User: The target is a response regulator transcription factor from Bacteroidota, possibly just one domain of it.

Target sequence: MNILLVEDDEMLLKSLTFFLRSNTHIVIPFNNGLDAISYIETHVRDLDLVITDLNLPFAGGQQVIHTTRQIADAHLPIMVLTSSGVESTEIEVFDLGADEFISKPFSPNVLLKRIEKLKR

Starting binder: EREEEKKEIKELVKAFLEEFKKKIDDDDEELEELIELAEERIKDPDFDIEEIIQFLYFLFDYVLNYYGGNEKLKEYFKRIMDLAEEQQ

Folding the sequences together gives this model.
Amino acid sequence: MNILLVEDDEMLLKSLTFFLRSNTHIVIPFNNGLDAISYIETHVRDLDLVITDLNLPFAGGQQVIHTTRQIADAHLPIMVLTSSGVESTEIEVFDLGADEFISKPFSPNVLLKRIEKLKR
Amino acid sequence: EREEEKKEIKELVKAFLEEFKKKIDDDDEELEELIELAEERIKDPDFDIEEIIQFLYFLFDYVLNYYGGNEKLKEYFKRIMDLAEEQQ
């Protein structure tokens, strides 16, 4: 899958990119929402999945979700990475239009299974 | 109290990373870079416990899949998870 990954923490961005690439995915990593949004606006047809954190510099994960949903007629799956123990965040995530979420810390196998569920 | 648990978590993370280094081949530059990022991260007294645990989860999974696991790594990781859970 061609996965756009948005995570502002360098350690997590690189480790998650390494993990997903080791599992045969193509990963386009961004450390902020603004650059991710620019990429989505010009490359949406090349993407199979968006994985984003909500708390991002410049433009938040909510804006990444909104922009993805506003692009004409393309339904691009969106998975949100959340902090553990925040139920209101989960409801907010689905209300924004995300298709799935996963709470940190998550097992790598759970991530892969949720990605597989979003395959089309 | 939270600082005392965080100090214990930091020491366990150090032990995990040292054992992980013994397990992997020296030729893996990408893994070495990831280890260095984690070692630098825990020097910051304000490091985020949740993010370091997520990172260790990826390393632990890597050892399990490519090296058949490691009982010391499993022990350190379990203790880190238990300590982090007690803070909630």

Advisor: However plausible they seem, the structures and binding effects discussed here are computed predictions, not measurements.

User: The first round puts asparagine in place of the binder's Phe58, which lies in helix 3 against the target's Leu16, Phe19, Phe106 and Pro108. Is this variant a weaker or stronger partner?

Advisor: Apparently neither, by prediction, so the starting design remains the current lead. Asn58 keeps only Leu16 of those partners but hydrogen-bonds to the target's Ser15, while the binder's Leu59 reaches the target's Phe18. These additions may offset the lost aromatic packing.

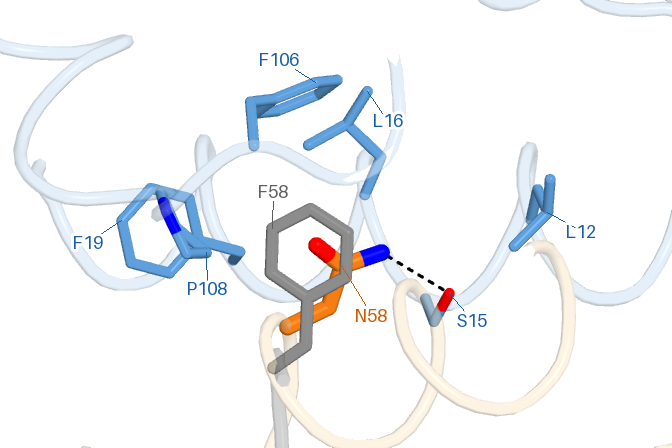
Asparagine in place of Phe58 near the target's Ser15, Leu16, Phe19 and Phe106, with the old side chain gray, the new one orange and target residues blue. Here and below, any dashes link polar atoms that lie close in one sampled model; only those that persist from model to model count as bonds in the text.

User: The binder's Glu30, in helix 2, rests on the target's Phe18. Does serine in place of Glu30 make the binder stickier?

Advisor: No, it is predicted to be far less sticky, and no reliable complex emerges. Serine may be too short to cover the ring, though that contact alone hardly explains so large a drop.

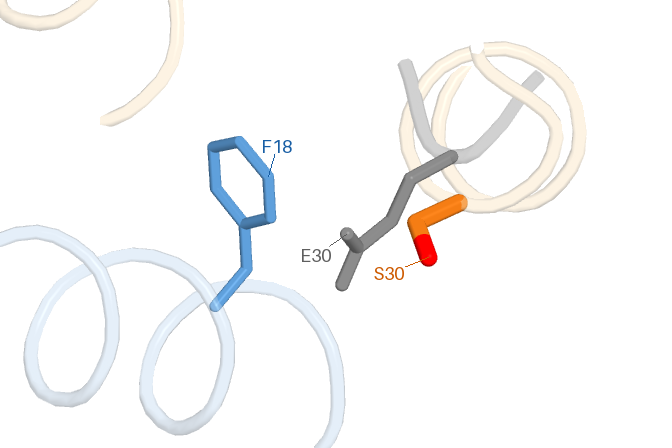
Serine in place of Glu30, beside the target's Phe18.

User: The binder's Gln54, in helix 3, touches the target's Leu12, Pro105 and Phe106 and hydrogen-bonds to the Phe106 backbone. Is complex formation favoured or disfavoured by isoleucine in place of Gln54?

Advisor: Disfavoured, in the prediction, with the binder's placement left uncertain. Isoleucine's side chain cannot form that hydrogen bond, which probably matters even among such greasy neighbours.

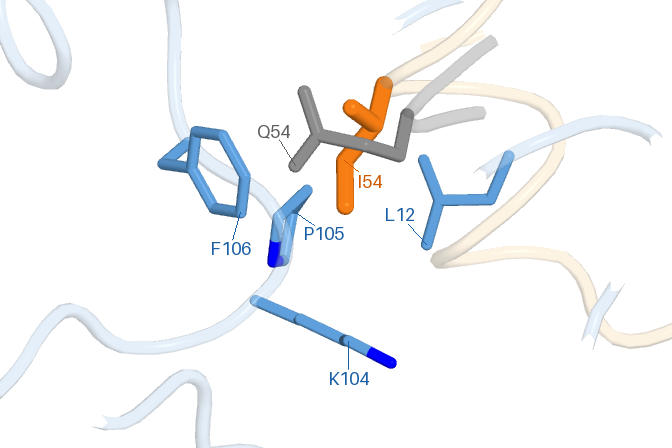
Isoleucine in place of Gln54, with the target's Leu12, Pro105 and Phe106.

User: Glu51, on the same binder helix, lies against the target's Asp9 and Leu12, close to the negative charges of Glu7 and Asp9. Is isoleucine in place of Glu51 a gain or a loss for binding?

Advisor: Seemingly a predicted gain, and this variant becomes the current lead. Ile51 still touches Asp9 and Leu12. The likely benefit is that it removes the repulsion between acids while giving Leu12 a hydrophobic partner.

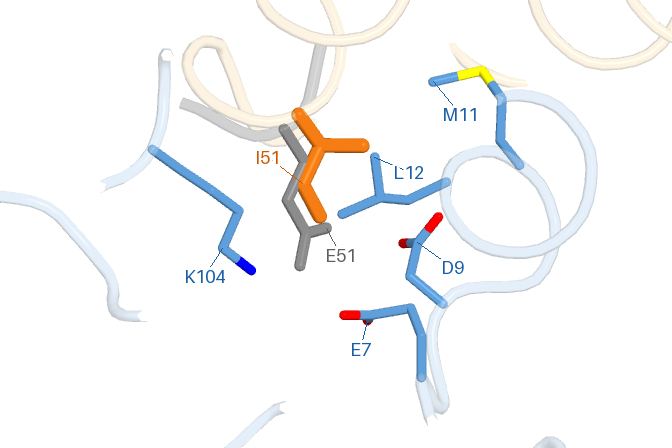
Isoleucine in place of Glu51, near the target's Glu7, Asp9 and Leu12.

User: The next round combines aspartate in place of Leu34, tyrosine in place of Ile51 and methionine in place of Phe55. Leu34, in helix 2, covers the target's Lys14, Ser15 and Phe18; Ile51 meets Asp9 and Leu12; Phe55 meets Met11 and Ser15. Would these tighten or loosen the grip?

Advisor: Loosen it greatly, the modelling says. The binder adopts a different pose: Asp34 has no lasting contact, Tyr51 moves to the target's Phe19 and Pro108 and hydrogen-bonds to Asn109, and Met55 lands on Pro108. Putting a charge in a hydrophobic contact could contribute, but the mutations cannot be judged separately.

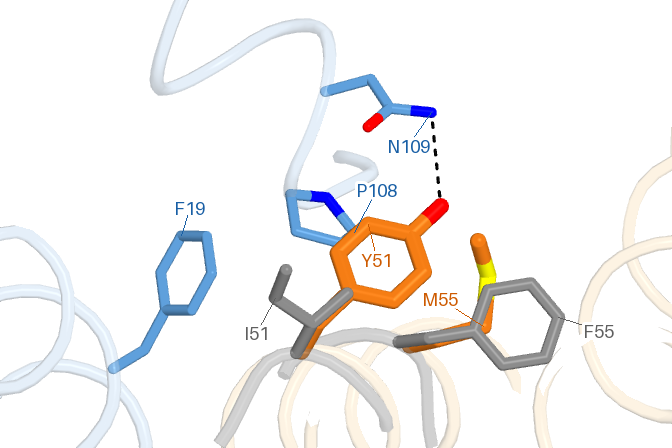
Tyrosine in place of Ile51 and methionine in place of Phe55 near the target's Phe19, Pro108 and Asn109, with the old binder laid onto the new pose.

User: The binder's Glu18, in helix 1, has no consistent contact with the target. Is binding enhanced by lysine in place of Glu18?

Advisor: No, predicted binding is essentially unaltered, and the current lead stays. Lys18 also makes no lasting contact, which probably explains why reversing the charge matters so little.

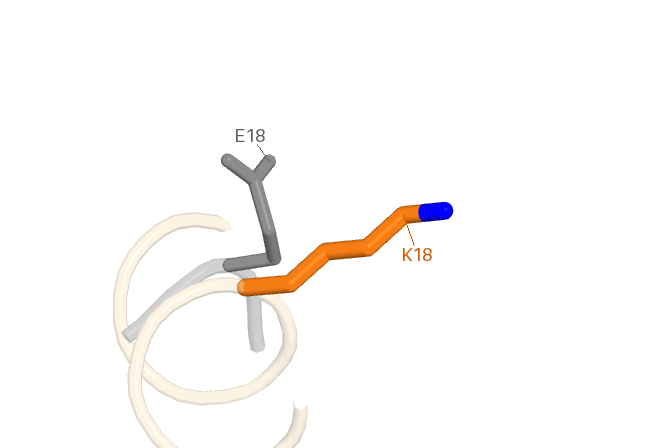
Lysine in place of Glu18, with no target residue close enough to draw.

User: The binder's Ile53, in helix 3, leans on the target's Pro105. Does lysine in place of Ile53 give a weaker or stronger partner?

Advisor: Weaker, it appears from the prediction. Lys53 still reaches Pro105, but the binder's Glu50 loses its contacts with the target's Ser83 and Ser84. A flexible, charged side chain may sit less well on the proline ring and unsettle its neighbour.

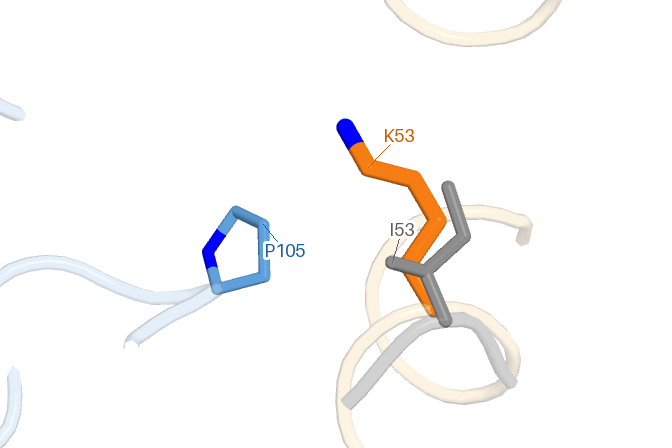
Lysine in place of Ile53, next to the target's Pro105.

User: One turn along, the binder's Tyr57 lies over the target's Phe106, Ser107 and Pro108. Does tryptophan in place of Tyr57 make the binder stickier?

Advisor: Yes, it is predicted to be stickier, and the mutation joins Ile51 in the current lead. Trp57 keeps those contacts and extends to Pro105, while the binder's Glu33 now packs against the target's Lys14. The broader ring probably covers this proline-rich stretch more fully.

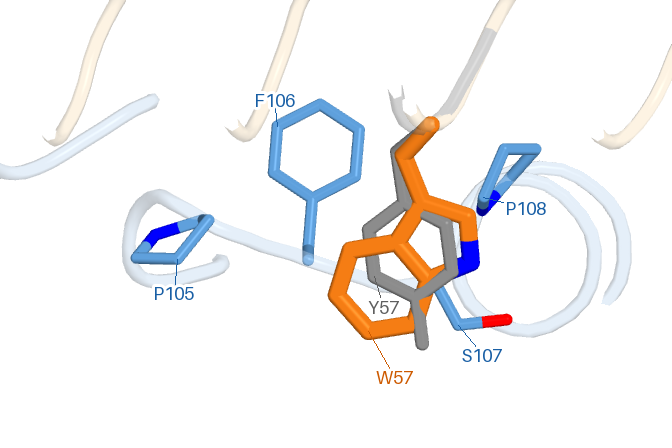
Tryptophan in place of Tyr57, with the target's Pro105, Phe106, Ser107 and Pro108.

User: Now take isoleucine in place of Ala38, tryptophan in place of Ile53 and methionine in place of Asp61. Ala38, in helix 2, only grazes the target's Met11, Ile53 touches Pro105, and Asp61, in helix 3, touches Pro108. Is complex formation favoured or disfavoured?

Advisor: Strongly disfavoured, as computed, and the binder finds no dependable position. Every replacement is larger, so crowding is plausible, but none can be singled out.

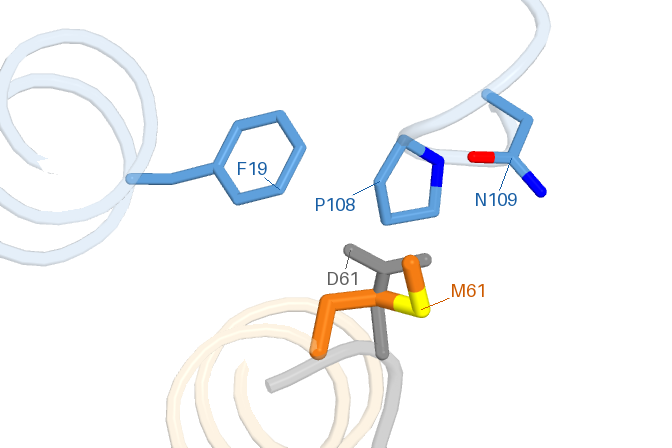
Methionine in place of Asp61, near the target's Phe19, Pro108 and Asn109.

User: Another round brings tyrosine in place of Leu37, glutamate in place of Arg41 and tyrosine in place of Phe58. In helix 2, Leu37 contacts the target's Glu10, Met11 and Lys14, while Arg41 touches Met11 and forms a salt bridge with Asp9. Phe58 sits among Ser15, Leu16, Phe19, Phe106 and Pro108. Is that a gain or a loss?

Advisor: Seemingly a large loss in predicted binding, with no trustworthy pose. Glu41 would face Asp9 with a like charge, and the tyrosines add bulk, though their shares of the damage are unknown.

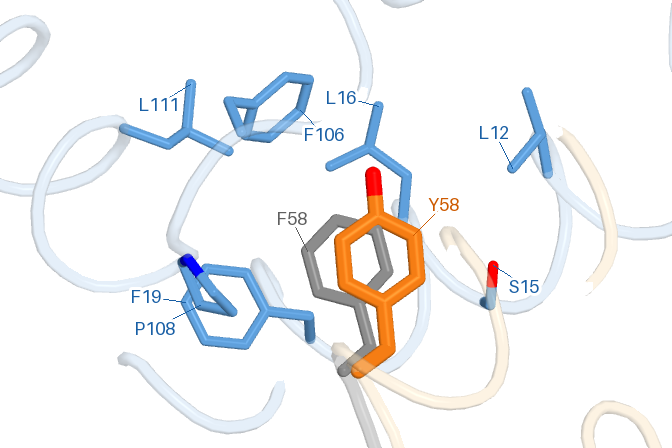
Tyrosine in place of Phe58 near the target's Leu16, Phe19, Phe106 and Pro108, with the variant laid onto the earlier design's pose.

User: Consider arginine in place of Glu33, proline in place of Glu50 and methionine in place of Gln54. Glu33 forms a salt bridge with the target's Lys14. Glu50 hydrogen-bonds to Ser83 and Ser84 and touches Lys104 and Pro105, and Gln54 bonds to the Phe106 backbone. Would the grip tighten or loosen?

Advisor: It is expected to loosen sharply, and the complex cannot be placed with confidence. None of the new side chains is suited to keeping those polar links, and arginine may repel Lys14. Any or all could be responsible.

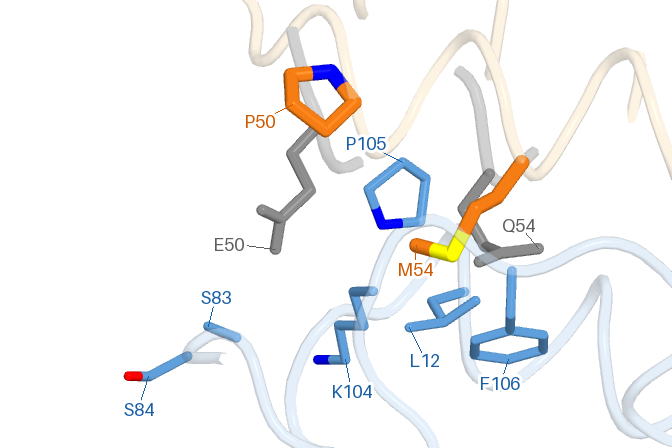
Methionine in place of Gln54 and proline in place of Glu50, near the target's Ser83, Ser84, Lys104 and Phe106.

User: The binder's Phe55, in helix 3, presses against the target's Met11 and Ser15. Is binding enhanced by tryptophan in place of Phe55?

Advisor: No, predicted binding is greatly diminished. Trp55 holds on to Met11 but loses Ser15, suggesting that the double ring is too bulky to settle here.

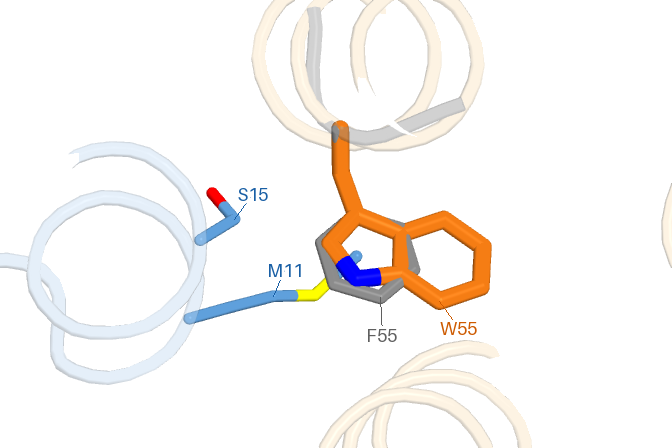
Tryptophan in place of Phe55, beside the target's Met11 and Ser15.

User: Next come methionine in place of Ile52, leucine in place of Phe58 and alanine in place of Asp61, all in helix 3. Ile52 touches the target's Met11, Phe58 touches Ser15, Leu16, Phe19, Phe106 and Pro108, and Asp61 touches Pro108. Is this a weaker or stronger partner?

Advisor: Stronger, the prediction suggests, so all three enter the current lead. Met52 stays on Met11, Leu58 gives up only Phe106, and Ala61 meets Phe19 as well as Pro108. The binder's Tyr62 also reaches the target's Ser22, and its Asn65 hydrogen-bonds to Asn109. Smaller, uncharged side chains may let the helix settle closer, but the credit belongs to the set.

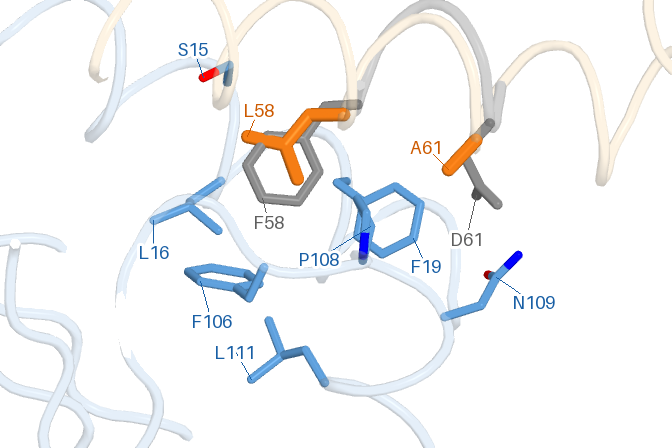
Leucine in place of Phe58 and alanine in place of Asp61, near the target's Leu16, Phe19 and Pro108.

User: What about arginine in place of Lys21, asparagine in place of Asp28 and asparagine in place of Gln54? Lys21, in helix 1, and Asp28, in a loop, make no lasting target contact, while Gln54 bonds to the target's Phe106 backbone. Is the binder stickier?

Advisor: No, it is modelled as about equally sticky, so none is kept. Arg21 and Asn28 remain out of contact. Asn54 preserves the hydrogen bond and the packing on Leu12, Pro105 and Phe106, which suggests the amide matters more than its exact reach.

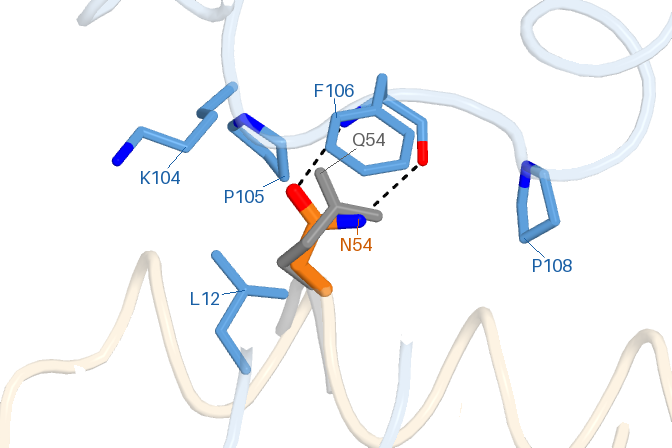
Asparagine in place of Gln54, with the target's Leu12, Pro105 and Phe106.

User: Take phenylalanine in place of Glu39, histidine in place of Phe55 and phenylalanine in place of Tyr62. Glu39, in helix 2, does not reliably touch the target; Phe55 meets its Met11 and Ser15, and Tyr62 its Phe18 and Ser22. Is complex formation favoured or disfavoured?

Advisor: Neither; formation is predicted to be about the same, and the current lead stands. Phe39 stays out of contact, Phe62 keeps tyrosine's partners, and His55 keeps phenylalanine's while hydrogen-bonding to Ser15. Single rings seem to fit at both interface positions.

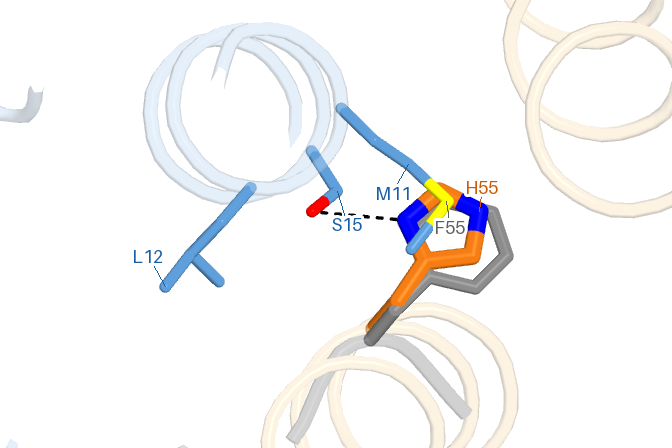
Histidine in place of Phe55, near the target's Met11 and Ser15.

User: This round has methionine in place of Ile51, leucine in place of Trp57 and phenylalanine in place of Asn65. Ile51 touches the target's Asp9 and Leu12, Trp57 spans Pro105 to Pro108, and Asn65 hydrogen-bonds to Asn109. Is it a gain or a loss?

Advisor: Seemingly a heavy loss, as computed. Met51 keeps the same partners, but Leu57 reaches only Pro108, Phe65 has no stable contact, and the binder's Leu37 leaves the target's Met11. Reduced loop coverage and the missing hydrogen bond are plausible causes, though neither is isolated.

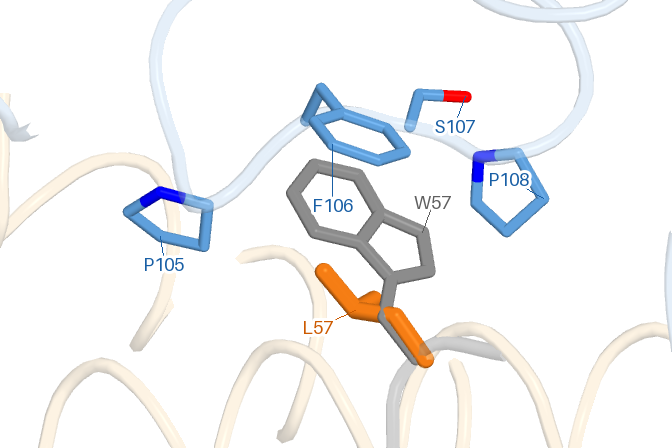
Leucine in place of Trp57, beside the target's Pro105 to Pro108.

User: Now try tryptophan in place of Leu31, glutamate in place of Leu34 and threonine in place of Trp57. Both helix 2 leucines lie on the target's Phe18, Leu34 also meets Lys14 and Ser15, and Trp57 covers Pro105 to Pro108. Would the grip tighten or loosen?

Advisor: It is predicted to loosen drastically, with no convincing pose. The mutations probably disturb hydrophobic packing on both helices at once, so the blame cannot be divided.

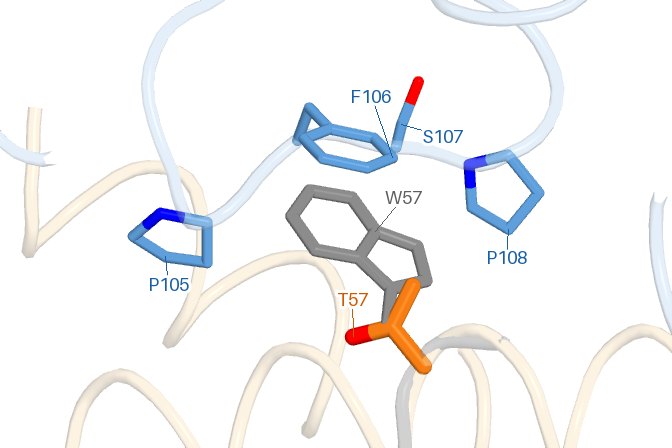
Threonine in place of Trp57, with the target's Pro105 to Pro108.

User: Which design comes out best overall, and what does this target want from a binder?

Advisor: The best carries Ile51, Met52, Trp57, Leu58 and Ala61. It is predicted to bind far better than the starting design, with a confidently modelled interface.

Final binder: EREEEKKEIKELVKAFLEEFKKKIDDDDEELEELIELAEERIKDPDFDIEIMIQFLWLLFAYVLNYYGGNEKLKEYFKRIMDLAEEQQ

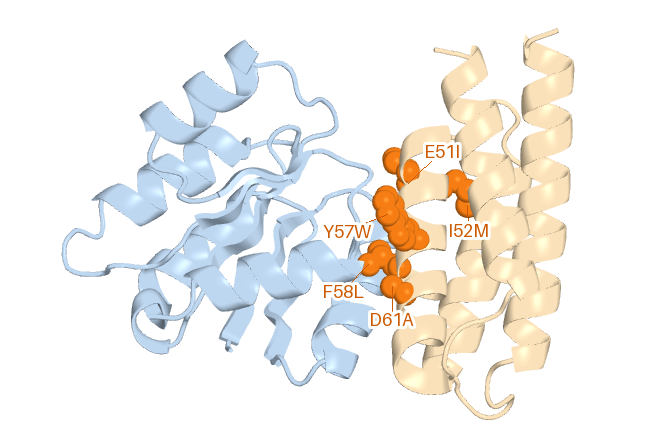
The whole final complex, with the target pale blue, the binder pale orange and the side chains that differ from the start as orange spheres.

The predictions favour a largely hydrophobic face on binder helices 2 and 3. On helix 3, they favour an uncharged, hydrophobic residue at 51 beside the target's Asp9 and Leu12, isoleucine over lysine at 53, and a broad aromatic at 57 across Pro105 to Pro108. Position 54 suits an amide that bonds to the Phe106 backbone, and 55 a single ring against Met11 and Ser15. Leu58 and Ala61 near the target's Phe19 are favoured as a set with Met52, although 58 also tolerates asparagine.

On helix 2, the best design keeps Glu30, Leu31 and Leu34 on the target's Phe18, Leu37 on Met11, and salt bridges from Glu33 to Lys14 and from Arg41 to Asp9.

The predictions argue against serine at 30, glutamate at 51, isoleucine at 54 and tryptophan at 55. Less certainly, because these came only in combination, they also discourage acids at 34, reversed charges at 33 or 41, and smaller, non-aromatic side chains at 57.